# Fitting a nanobody to the S1 domain of Rrp4

How can a binder cover exposed hydrophobic side chains while satisfying the acids and hydroxyls beside them, which give up water when buried? That is the problem posed by this site on the S1 motif domain of the exosome complex component Rrp4 from Thermofilum pendens.

Target sequence: GHIVVGKVVDIGFTSWEVDINSPYVAVLPVSEVTSRPVTISRNELSRILDVGDLILAKIVSFDLSKDPVLTIK

Starting nanobody (VHH): EVQLVESGGGLVQPGGSLRLSCAASGFTVSDNQMAWFRQAPGKEREFVAESFTSDFGYYGASVVGRFTMSRDDSKNTVYLQMNSLRAEDTAVYYCAARVRPGGGSSQDYWGQGTLVTVSS

Numbering is sequential along each chain, not by an antibody scheme. Every structure and outcome here comes from computation, with nothing measured in a laboratory. Each mutant is made from, and compared with, the working design, meaning the best so far.

## Mutant 1

Is the Gly103Pro and Ser106Arg mutant predicted to bind more strongly? No, it appears comparable, and neither edit is kept. In CDR3, position 103 makes no lasting contact either way. Arg106 trades serine's hydrogen bond to target Glu17 for a salt bridge to Asp67, while binder Arg100 loses its bridge to Glu17, so gains and losses may cancel.

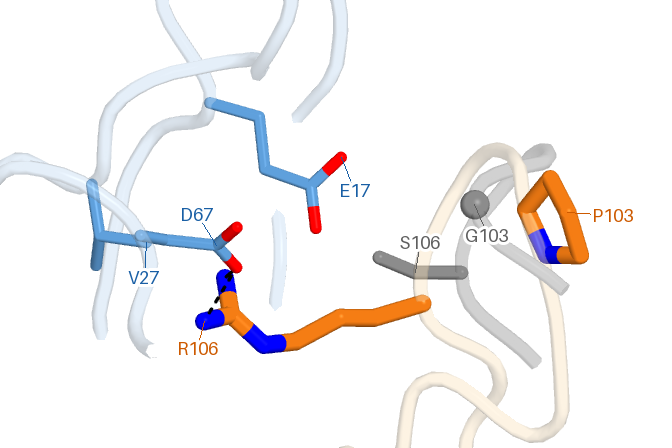
Ser106Arg and Gly103Pro, with old side chains gray, new ones orange, and target Glu17, Val27 and Asp67 blue. Here and below, any dashes link polar atoms that lie close in one sampled model; the text counts only contacts that most of the models share.

## Mutant 2

Would Ala97Lys with Arg100Pro help or hurt? They hurt predicted binding and are dropped. In CDR3, Ala97 grazes target Phe13, while Arg100 forms salt bridges with target Glu17 and Asp67. The mutant cannot be placed reliably; lost charge pairing, a constrained backbone or a crowded lysine could each contribute.

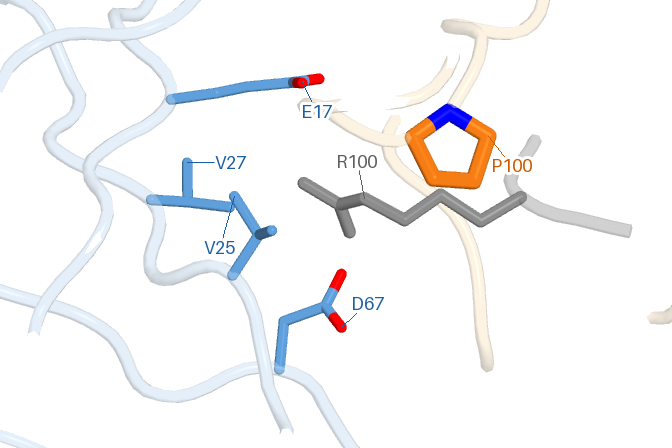
Arg100Pro overlaid on the earlier pose, with target Glu17, Val25, Val27 and Asp67.

## Mutant 3

What's the verdict on Asp108Ala? Unfavourable, with weaker predicted binding, so aspartate stays. This CDR3 residue rests against target Phe13 without forming a salt bridge. The mutant yields no dependable arrangement, leaving the cause unclear.

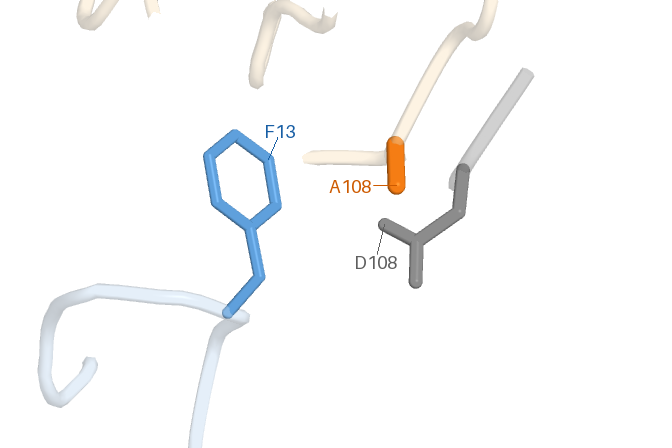
Asp108Ala with target Phe13.

## Mutant 4

Is predicted binding lower or higher after Phe56Tyr? Essentially the same, and the edit is set aside. Phe56 in CDR2 has no stable partner, whereas tyrosine touches and hydrogen-bonds to target Glu32. The bond may only repay the cost of displacing water.

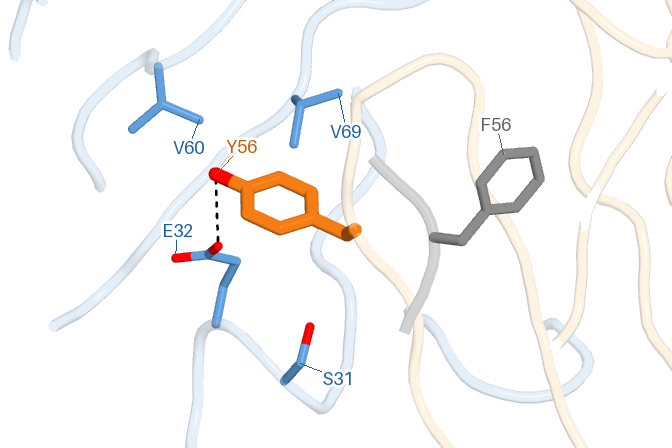
Phe56Tyr with target Ser31, Glu32 and Val69, the old binder overlaid on the new pose.

## Mutant 5

In which direction does Asn32Ser move predicted binding? Downward, so asparagine stays. Asn32 in CDR1 has no persistent target contact, yet the mutant finds no convincing binding position. Contacts do not explain this; asparagine may support the loop's shape.

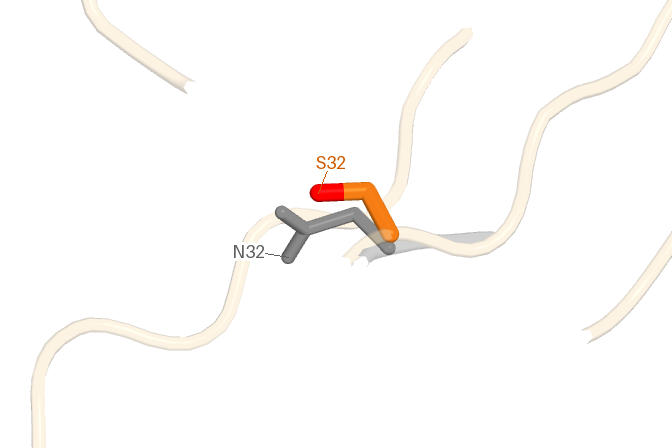
Asn32Ser overlaid on the earlier pose.

## Mutant 6

What affinity change is expected from Asp31Trp with Arg100Ala? A decrease, and both are discarded. Asp31 in CDR1 only brushes target Lys66, and tryptophan adds considerable bulk there. Alanine cannot reproduce Arg100's pairing with the target's acids. With the mutant's placement uncertain, either edit could be responsible.

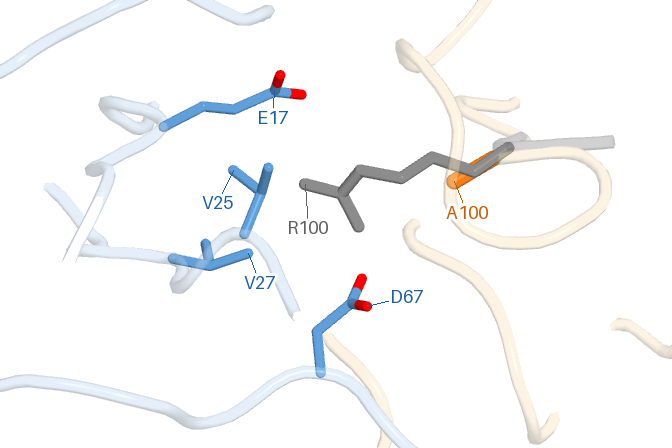
Arg100Ala overlaid on the earlier pose, with target Glu17, Val25, Val27 and Asp67.

## Mutant 7

Is the Arg98Asn and Arg100Phe mutant predicted to bind more strongly? No, it appears weaker and is not kept. Arg98 in CDR3 forms salt bridges with target Asp10 and Glu17 and lies against Gly12 and Phe13. No trustworthy complex emerges, plausibly because both edits remove positive charge facing an acidic patch.

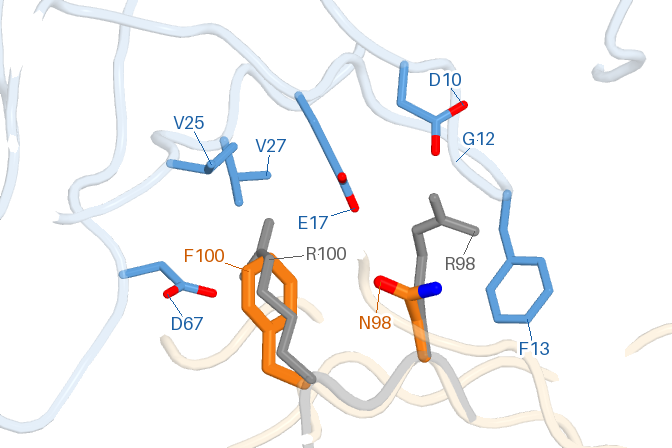
Arg98Asn and Arg100Phe overlaid on the earlier pose, with target Asp10, Phe13, Glu17 and Asp67.

## Mutant 8

Would Phe52Tyr with Phe56Tyr help or hurt? They help predicted binding, and both enter the working design. Phe52 in CDR2 makes nonpolar contact with target Val27, Pro29 and Val69. Tyr52 keeps Pro29 and hydrogen-bonds to the side chain and backbone of target Thr14. Previously unengaged, position 56 now covers target Pro29, Glu32 and Val69 and hydrogen-bonds to Ser31 and Glu32.

The binder also shifts. Its Ala35 and Glu50 reach target Phe13, and Glu50 bonds to the Thr14 backbone, while binder Gln33 loses its bond to Thr14 and Arg100 its bridge to target Asp67. Since Phe56Tyr alone is neutral, the gain probably needs Tyr52, by itself or in partnership.

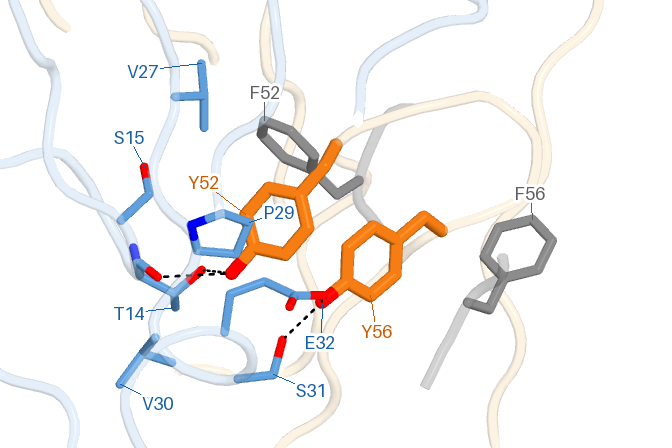
Phe52Tyr and Phe56Tyr with target Thr14, Val27, Pro29, Ser31 and Glu32.

## Mutant 9

What's the verdict on Gly57Ile with Arg100His? Favourable: modelled binding improves, and both are carried forward. Position 57 in CDR2 has no steady partner before or after. His100 replaces arginine's salt bridge to target Glu17 with hydrogen bonds to Glu17 and Asp67. The compact polar ring may fit these acids better, or isoleucine may stiffen CDR2; their contributions cannot be separated.

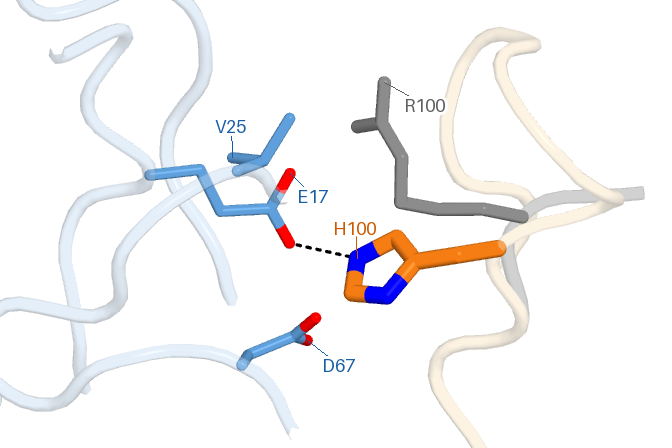
Arg100His with target Glu17, Val25 and Asp67.

## Mutant 10

Is predicted binding lower or higher after Ala35Gly and Glu50Ile? Far lower, so neither is kept. Glycine removes the CDR1 methyl group that meets target Phe13. Ile50 in CDR2 still touches that ring but cannot make glutamate's hydrogen bonds to the side chain and backbone of target Thr14. Binder Gln33 also loses its bond to target Ser15. Poorer packing and unsatisfied polar groups may both matter.

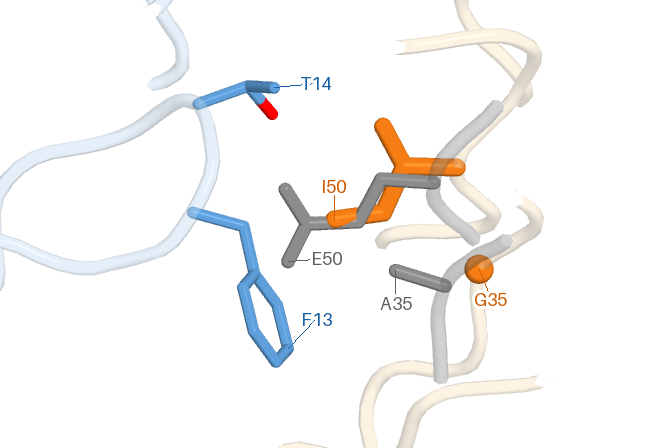
Glu50Ile and Ala35Gly with target Phe13 and Thr14.

## Mutant 11

Which way does Gly103Pro alone move computed binding? Neither way appreciably, and glycine stays. Neither residue engages the target consistently, and the loop seems to tolerate proline's rigidity here without benefiting.

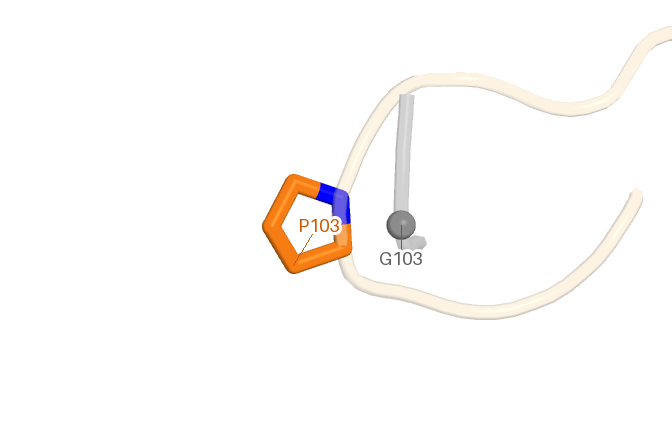
Gly103Pro in close-up.

## Mutant 12

What affinity change is expected from Gly104Leu? An increase, and leucine joins the working design. Where glycine makes no lasting contact, the new CDR3 side chain lies against target Asp19 and Val25. Burying more surface, especially the nonpolar valine, probably explains the gain.

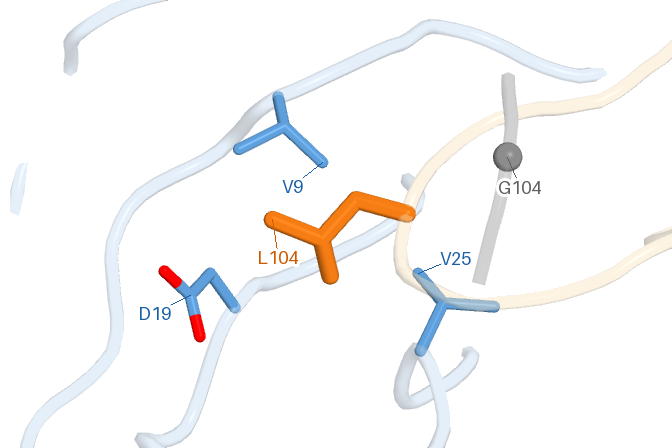
Gly104Leu with target Val9, Asp19 and Val25, the old binder overlaid on the new pose.

## Mutant 13

Are Gly103Pro and Ser106Arg predicted to strengthen the current working design's binding? No, it appears weaker, and both are dropped. Position 103 skims target Pro23 and Val25 either way. Arg106 exchanges serine's hydrogen bonds to target Asp10 and Glu17 for salt bridges to Glu17 and Asp67. Meanwhile, binder Gln33 loses target Ser15 and Val27, and binder Arg98 loses its bond to the target's Ile11 backbone. The same pair is neutral in mutant 1, suggesting that the surrounding network now has more to lose.

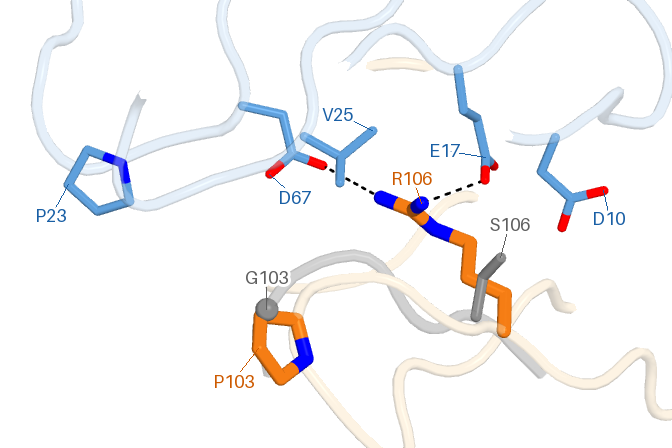
Ser106Arg and Gly103Pro with target Asp10, Glu17, Pro23, Val25 and Asp67.

## Mutant 14

Would Asp31Thr with Gln33Leu help or hurt? They hurt predicted binding greatly and are discarded. Binder position 31 stays peripheral. Gln33 in CDR1 hydrogen-bonds to target Ser15 and Glu17 and touches Val27, whereas leucine meets Phe13 instead. Binder Ala35 and Glu50 lose that ring, and Glu50 loses its bond to the target's Thr14 backbone. Leucine looks the likelier cause, though it is not tested alone.

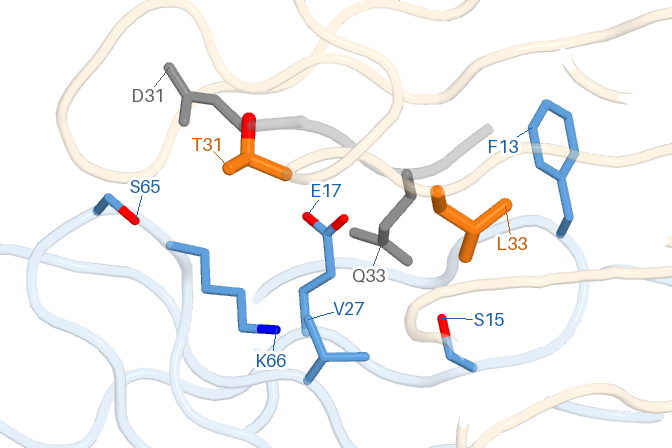
Gln33Leu and Asp31Thr with target Phe13, Ser15, Glu17, Val27 and Ser65.

## Mutant 15

What's the verdict on Asp31Thr with Ser106Arg? Unfavourable, with weaker modelled binding, so the working design stands. Thr31 gives up faint contacts with target Ser65 and Asp67. Arg106 again bridges target Glu17 and Asp67 at the expense of Asp10, while binder His100 loses its hydrogen bond to Glu17. Arginine may be competing for an acid that already has partners.

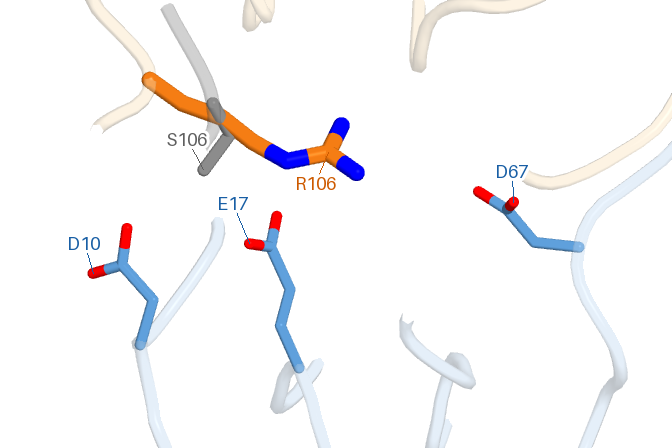
Ser106Arg with target Asp10, Glu17 and Asp67.

## Mutant 16

Is predicted binding lower or higher after Gly103Pro and Asp108Ala? Lower, and neither is kept. Pro103 remains at the fringe, and Ala108 retains contact with target Phe13. However, hydrogen bonds disappear from binder Gln33 to target Glu17 and from binder Arg98 to the target's Ile11 backbone. Together with mutant 3, this suggests that Asp108 helps organize CDR3.

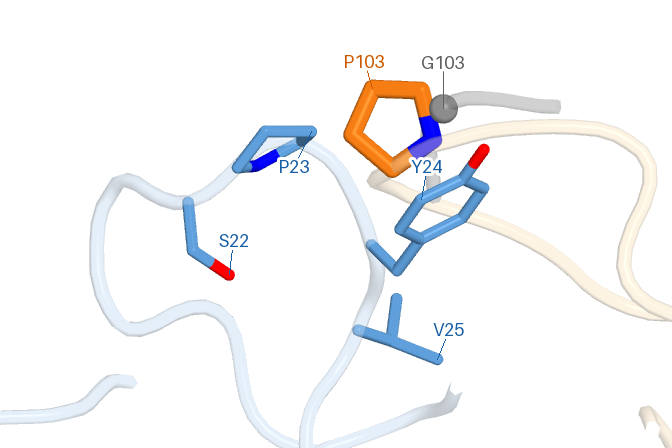
Gly103Pro with target Ser22, Pro23, Tyr24 and Val25.

## What this target wants

The best design is mutant 12, which carries Phe52Tyr, Phe56Tyr, Gly57Ile, Arg100His and Gly104Leu and is predicted to bind far better than the starting nanobody.

Final sequence: EVQLVESGGGLVQPGGSLRLSCAASGFTVSDNQMAWFRQAPGKEREFVAESYTSDYIYYGASVVGRFTMSRDDSKNTVYLQMNSLRAEDTAVYYCAARVHPGGLSSQDYWGQGTLVTVSS

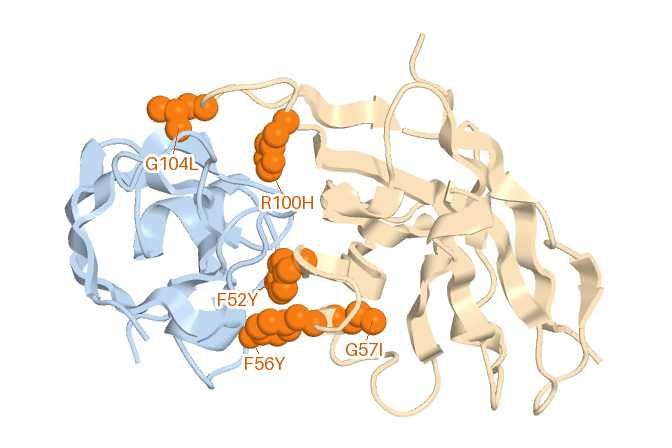
The final complex, with the target pale blue, the binder pale orange and side chains that differ from the start as orange spheres.

The predictions favor enclosing target Phe13 with binder Ala35, Phe37, Ala96 and Trp110, while binder Glu50, Tyr52 and Gln33 supply hydrogen bonds to neighbouring Thr14 and Ser15. Tyrosines at binder positions 52, 56 and 58 suit the mixed surface from target Pro29 to Glu32, and leucine at 104 extends coverage to target Val25.

At target Asp10, Glu17 and Asp67, they favor binder Arg98 accompanied by the smaller polar His100 and Ser106. They disfavor crowding that network with arginine at 106, and mutants with nonpolar residues at 33, 50 or 100 all fare worse, though each carries a second edit. Binder Asn32 and Asp108 also appear worth keeping, even though their direct contacts say little about why.